The target is the bacterial UPF0102 protein HZB85_03180.

Target sequence: MAIDKLAIGRMGEDAAARALKKNGYMIVAKNFRCRFGEIDIIAKDGKTLVFVEVKTRASDAFGTPGASVDARKQRRIITASSIYMNENGLDDAAVRFDVVGVDTSGGEVLRVEIIRDAFGA

Starting minibinder: HKPTAGERIAANIVARARNIAAAERTKVEIADVERNGSGEDAELDLRVLRFFLKNAQVRARLAEEERVRLEILRALGIPPD

Predicted structure:
Amino acid sequence: MAIDKLAIGRMGEDAAARALKKNGYMIVAKNFRCRFGEIDIIAKDGKTLVFVEVKTRASDAFGTPGASVDARKQRRIITASSIYMNENGLDDAAVRFDVVGVDTSGGEVLRVEIIRDAFGA
Amino acid sequence: HKPTAGERIAANIVARARNIAAAERTKVEIADVERNGSGEDAELDLRVLRFFLKNAQVRARLAEEERVRLEILRALGIPPD
Repeated sequence: MAIDKLAIGRMGEDAAARALKKNGYMIVAKNFRCRFGEIDIIAKDGKTLVFVEVKTRASDAFGTPGASVDARKQRRIITASSIYMNENGLDDAAVRFDVVGVDTSGGEVLRVEIIRDAFGA
Repeated sequence: HKPTAGERIAANIVARARNIAAAERTKVEIADVERNGSGEDAELDLRVLRFFLKNAQVRARLAEEERVRLEILRALGIPPD
């Protein structure tokens, strides 16, 4: 069976959204883009507005270390988040930045990990 | 394990203190960029720092509001959920 590598990213985001919903998040938007950056998933966790970066990895072994987001990527996500909030009248919402790691093998999701409050102040 | 009312109150006290400290550190960082920076890079840095400052202030206020709510409900014998 041939593996569709183009579908791995979509599979990762779908798996992340499902895991977030299972953990009580409400999905607000996906794939927000502006000229300064992009946000994979925007959700609410109670009263907190959560901006989520999805990291999808093809792994045939143990879980992958390093769910971190480098400083340049963090700046782009934060800037895009501020633009999203301004455009949607959300300037007074509490904000959190989460990472969801999705490990895949052979076109299947093996593991999904939600890392709450992964970066930011 | 489901946190008790007391544990939730304590967590909100800690959260408030952490966010106040983060806000103070961020104000120092803003002042530094305003003093030493120029151009588009400084403006982008200030936008991010002001975002973090506002977020820390909001989170501190919300933690305090939740602490007060929990303490009032506990004093009245009313479950918070």

Every structure and outcome here is a model's prediction, and none has been tested at the bench.

## Step 1: K54→E and L62→M

We begin with K54→E and L62→M, both on the binder's second helix, like every mutation we will see. K54 forms a salt bridge with target D92, while L62 grazes target A94. Applied to the starting design, our reference, the pair is predicted to disfavor binding. The variant cannot be placed reliably. Glutamate may repel D92, but we cannot separate the two changes.

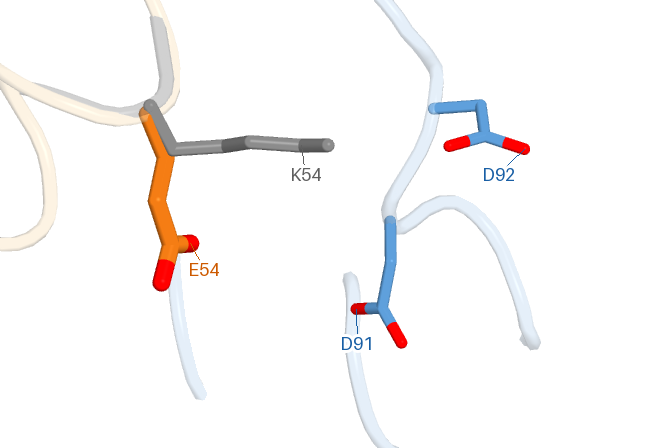
K54→E beside target D91 and D92, with the old side chain gray, the new one orange and target residues blue. In every panel, a dashed line is a polar contact in that particular model; the text goes by what most predictions agree on, which may be fewer bonds.

## Step 2: F52→S

Binder F52 rests against target I78, G120 and A121. With F52→S, the model sees essentially no change from the reference, which stays. Serine keeps only A121, and the binder's K54 salt bridge also disappears. Apparently neither that bridge nor this ring is essential here.

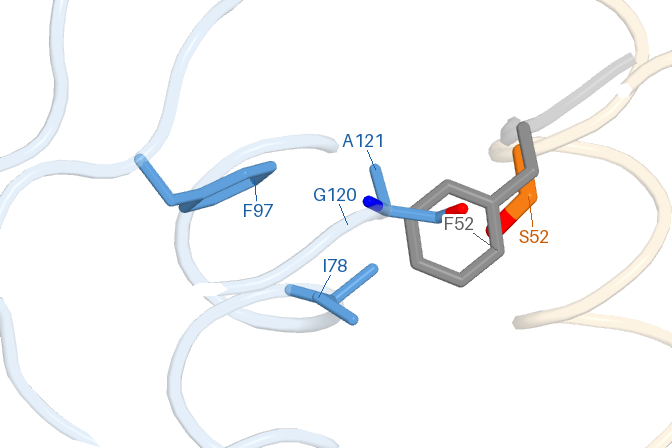
F52→S with target I78, F97, G120 and A121.

## Step 3: F51→A

Next door, binder F51 nestles among target I78, S82, M85, V95 and F97. The change is F51→A, and the computed verdict is destabilizing for binding. No dependable pose emerges, probably because a methyl group leaves this largely hydrophobic patch unfilled.

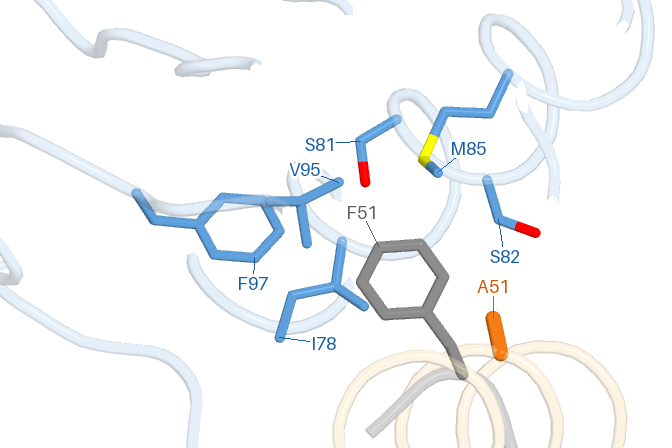
F51→A with target I78, S81, S82, M85, V95 and F97.

## Step 4: F51→Q and K54→N

Now F51→Q replaces that same ring, while K54→N replaces the lysine paired with target D92. This variant is predicted to be a weaker binder than the reference, and its placement is uncertain. A polar amide plausibly suits the hydrophobic patch poorly, though either mutation could contribute.

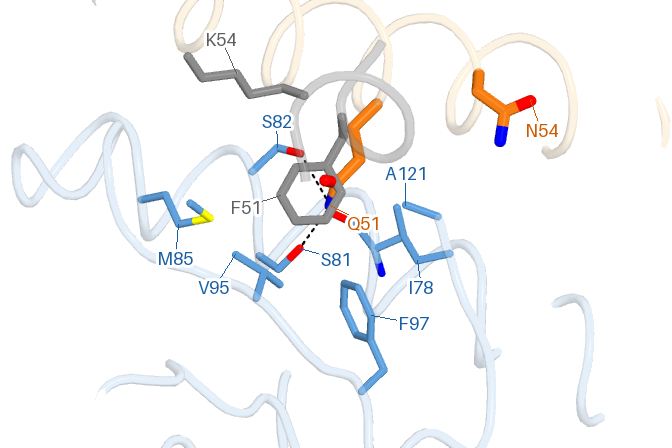
F51→Q and K54→N with target I78, S81, S82, M85, V95, F97 and A121.

## Step 5: F51→T and R59→V

Here F51→T, at the same patch, comes with R59→V, whose arginine only brushes target A94, V95 and D117. In this mutant, modelled binding is diminished, with no trustworthy pose. Threonine may be too small for the patch, and both newcomers are beta-branched, which helices tend to dislike.

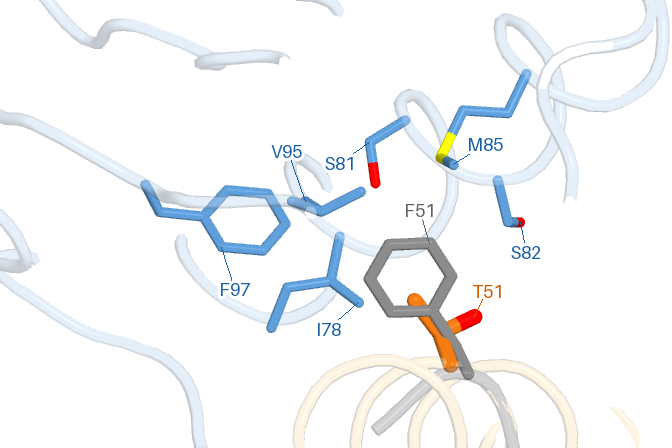
F51→T with target I78, S81, S82, M85, V95 and F97.

## Step 6: N55→Q

Binder N55 touches target V95 and hydrogen-bonds to its backbone. In the N55→Q variant, the predicted bond with the target is much stronger, and this becomes our reference. Glutamine keeps those contacts and adds a hydrogen bond to the backbone of target A93. The extra methylene seems to let the amide, both a donor and an acceptor, reach more of the exposed backbone.

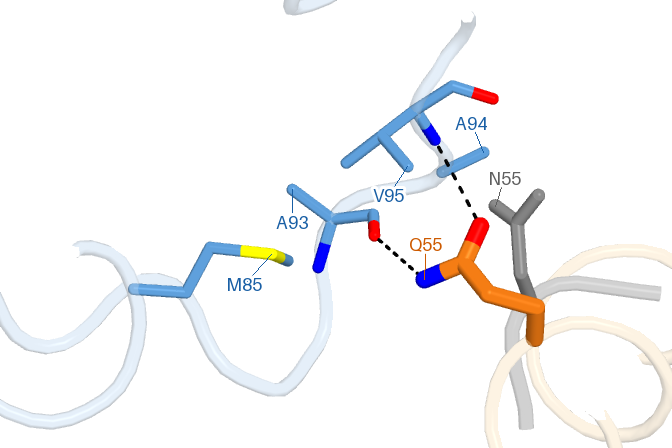
N55→Q with target M85, A93, A94 and V95.

## Step 7: V48→I and K54→N

We now combine V48→I, where valine lies against target R75 and I78, with K54→N, at the salt bridge to target D92. Applied to the reference, the pair is predicted to favor binding, and both carry forward. Isoleucine meets the same neighbors, perhaps more snugly, while asparagine trades the bridge for a hydrogen bond to the backbone of target D91. We cannot apportion the credit.

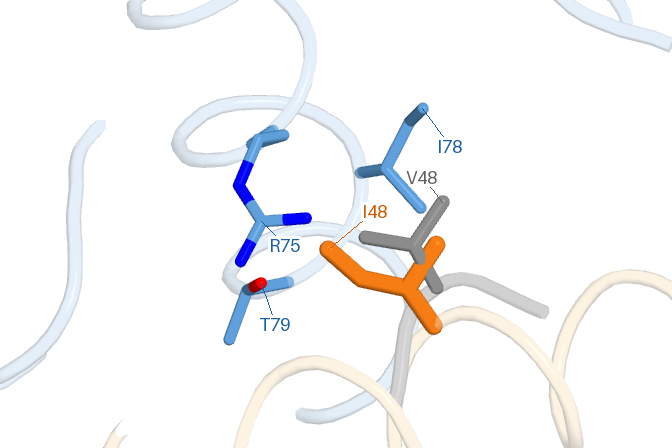
V48→I with target R75, I78 and T79.

## Step 8: I48→V and V58→K

I48→V restores valine beside target R75 and I78, and V58→K replaces a side chain lying on target D92 and A94. The model reports a large regression from the reference and finds no convincing pose. Valine served at 48 earlier, so suspicion falls on lysine, which may fit poorly despite the nearby aspartate, but it is not tested alone.

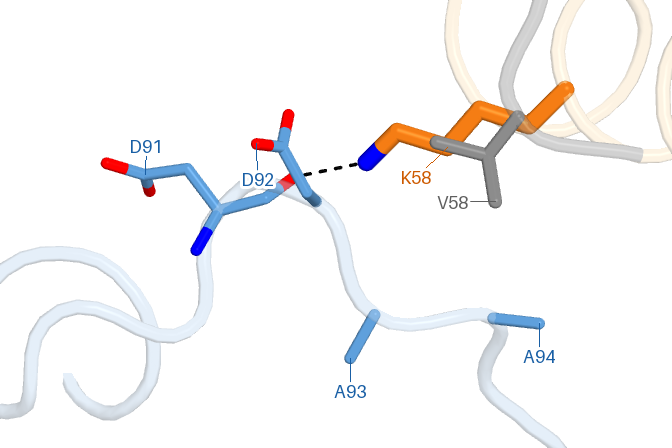
V58→K with target D91, D92, A93 and A94.

## Step 9: F51→I and Q55→L

F51→I alters the ring contacting target I78, S82, V95 and F97, and Q55→L replaces the amide bonded to the backbone of target A93 and V95. The computed verdict is strongly destabilizing for binding, with no reliable placement. Hydrophobicity alone seems insufficient: isoleucine lacks the ring's breadth, and leucine's side chain cannot hydrogen-bond.

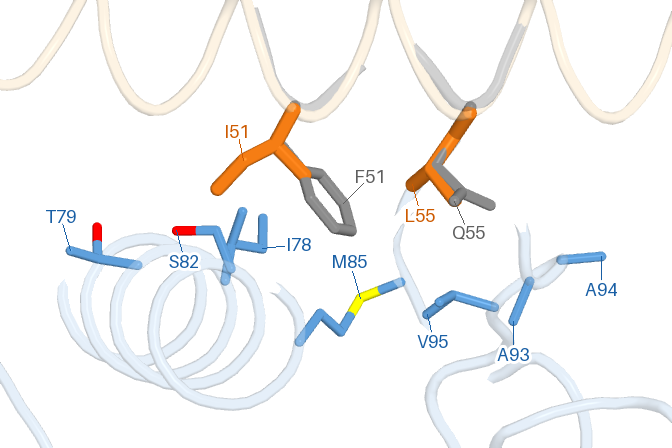
F51→I and Q55→L, laid onto the earlier design's pose, with target I78, T79, S82, M85, A93, A94 and V95.

## Step 10: L44→I and R47→Y

Further back along the helix come L44→I and R47→Y. L44 skims target R75 and T79, and R47 leans on T79. This variant is predicted to be a stronger binder and becomes the reference.

Both new residues reach target F36. Y47 also covers target T79, S82 and I83, with a hydrogen bond to S82 involving the backbone. Binder E40 and E43 gain salt bridges to target R35, and E40 also meets F36, while binder F52 loses target G120. The likely benefit is an interface extended onto the target's R35–F36 loop, though neither mutation is isolated.

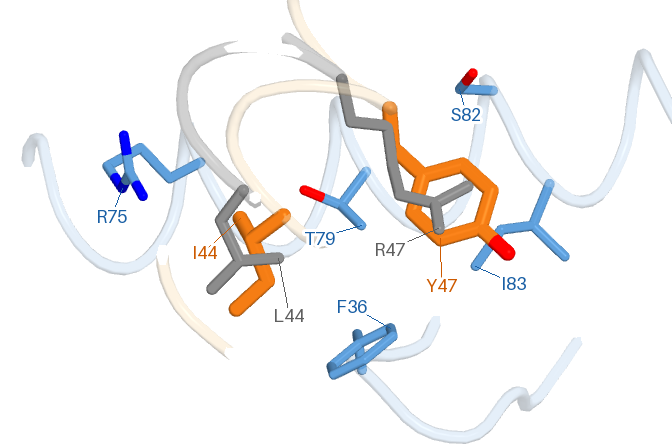
R47→Y and L44→I with target F36, R75, T79, S82 and I83.

## Step 11: Q55→F and R59→M

Consider Q55→F with R59→M. In the reference, both original residues hydrogen-bond to the backbone of target V95, and Q55 also bonds to A93. For this mutant, predicted binding is greatly diminished. The binder adopts a different pose, where neither new residue holds a steady contact. Losing the polar groups probably removes an anchor.

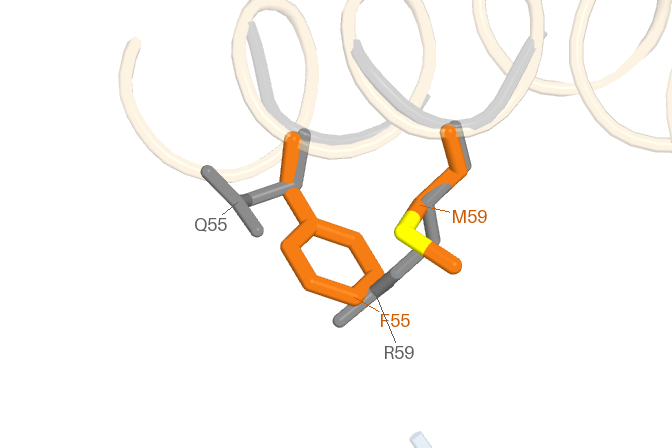
Q55→F and R59→M, with the old binder laid onto the new pose and no target residue close enough to draw.

## Step 12: F52→V and Q55→L

F52→V shrinks a ring resting on target I78, while Q55→L replaces the amide bonded to target A93 and V95. In this variant, the modelled bond with the target is much weaker. Both new residues merely graze target A121, which binder F51 now touches, and binder R59 loses its hydrogen bond to V95. Since position 52 tolerated serine earlier, losing glutamine is the likelier cause.

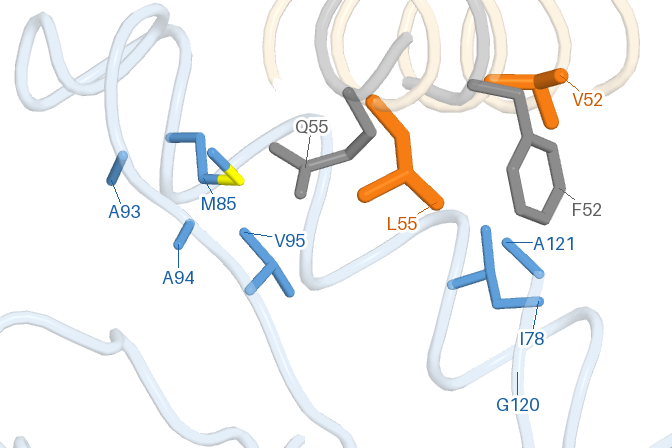
Q55→L and F52→V with target I78, M85, A93, A94, V95, G120 and A121.

## Step 13: E43→L

Binder E43 forms a salt bridge with target R35 and lies against F36. Applied to the reference, E43→L is predicted to be roughly binding-neutral and is not kept. Leucine loses the bridge but retains F36, suggesting that this charge pair adds little.

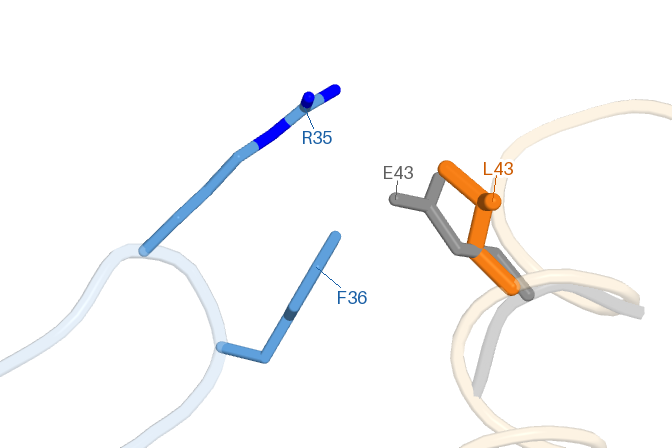
E43→L with target R35 and F36.

## Step 14: E43→Q

E43→Q keeps the shape of that glutamate beside target R35 and F36 but removes its charge. The model finds no real change, so the reference stands. Glutamine only brushes both residues, so even close contact with F36 seems optional at this position.

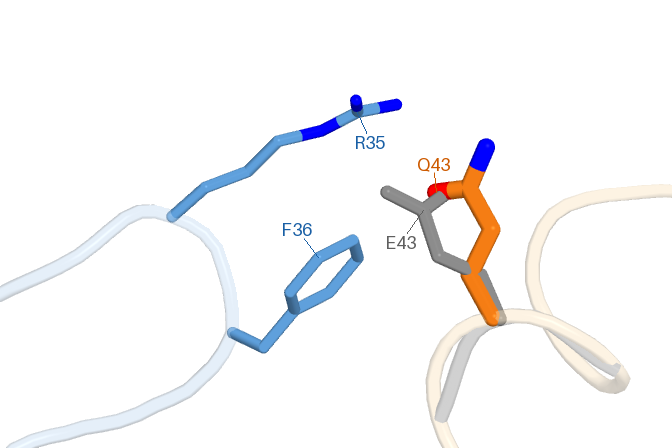
E43→Q with target R35 and F36.

## Step 15: I48→G and F52→M

I48→G and F52→M alter side chains that both touch target I78, with I48 also meeting R75. The computed verdict is strongly destabilizing for binding. Glycine scarcely reaches I78, methionine and binder F51 contact target A121, and binder Y47 loses its hold on target S82. Glycine plausibly leaves a gap and loosens the helix, although methionine may share responsibility.

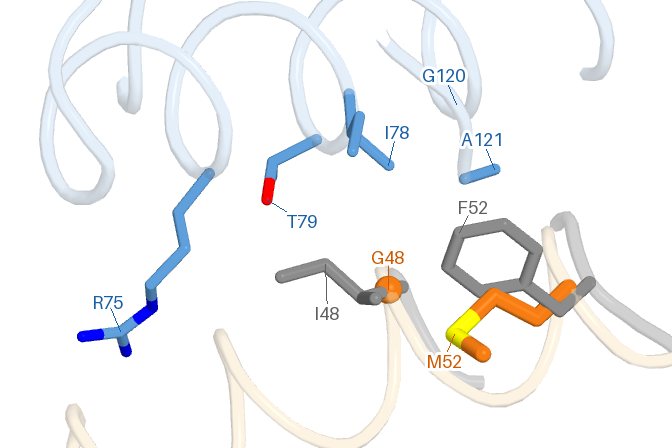
I48→G and F52→M with target R75, I78, T79, G120 and A121.

## Step 16: I48→D

I48→D puts a charge where isoleucine lies against target R75 and I78. This variant is predicted to be a weaker binder than the reference. Aspartate gains a salt bridge to R75 and a hydrogen bond to target T79, but it leaves I78, and binder R59 loses its bond to target V95. The new polar contacts apparently cannot repay the lost hydrophobic packing.

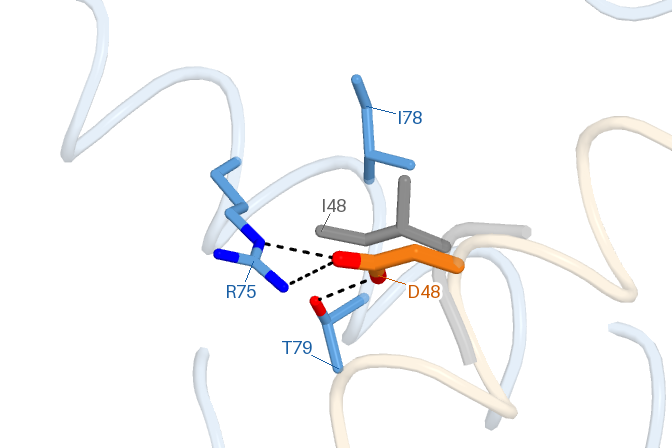
I48→D with target R75, I78 and T79.

## What the target wants

The best design comes from step 10 and carries L44→I, R47→Y, V48→I, K54→N and N55→Q. It is predicted to bind far better than the start, with a confidently modelled interface.

Final sequence: HKPTAGERIAANIVARARNIAAAERTKVEIADVERNGSGEDAEIDLYILRFFLNQAQVRARLAEEERVRLEILRALGIPPD

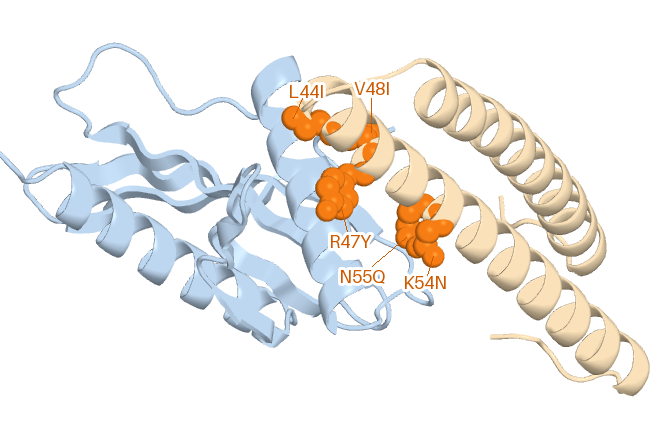
The final complex, with the target pale blue, the binder pale orange and the side chains that differ from the start as orange spheres.

The predictions favor a helix with a hydrophobic center: phenylalanine at binder position 51, against target I78, M85, V95 and F97, and isoleucine at 48, against R75 and I78. On one side, they favor glutamine at 55, bonding to the backbone of target A93 and V95, the clearest single gain. Binder N54, V58 and R59 accompany it, though their individual worth is unresolved. On the other side, they favor I44 and Y47 together, reaching target F36.

Binder position 43 looks permissive, as does 52 in the starting design. The predictions argue against shrinking F51, putting aspartate or glycine at 48, or making 55 hydrophobic, and more tentatively against glutamate at 54 or lysine at 58. Overall, shape fit and backbone hydrogen bonds appear to matter more here than the salt bridges we have varied.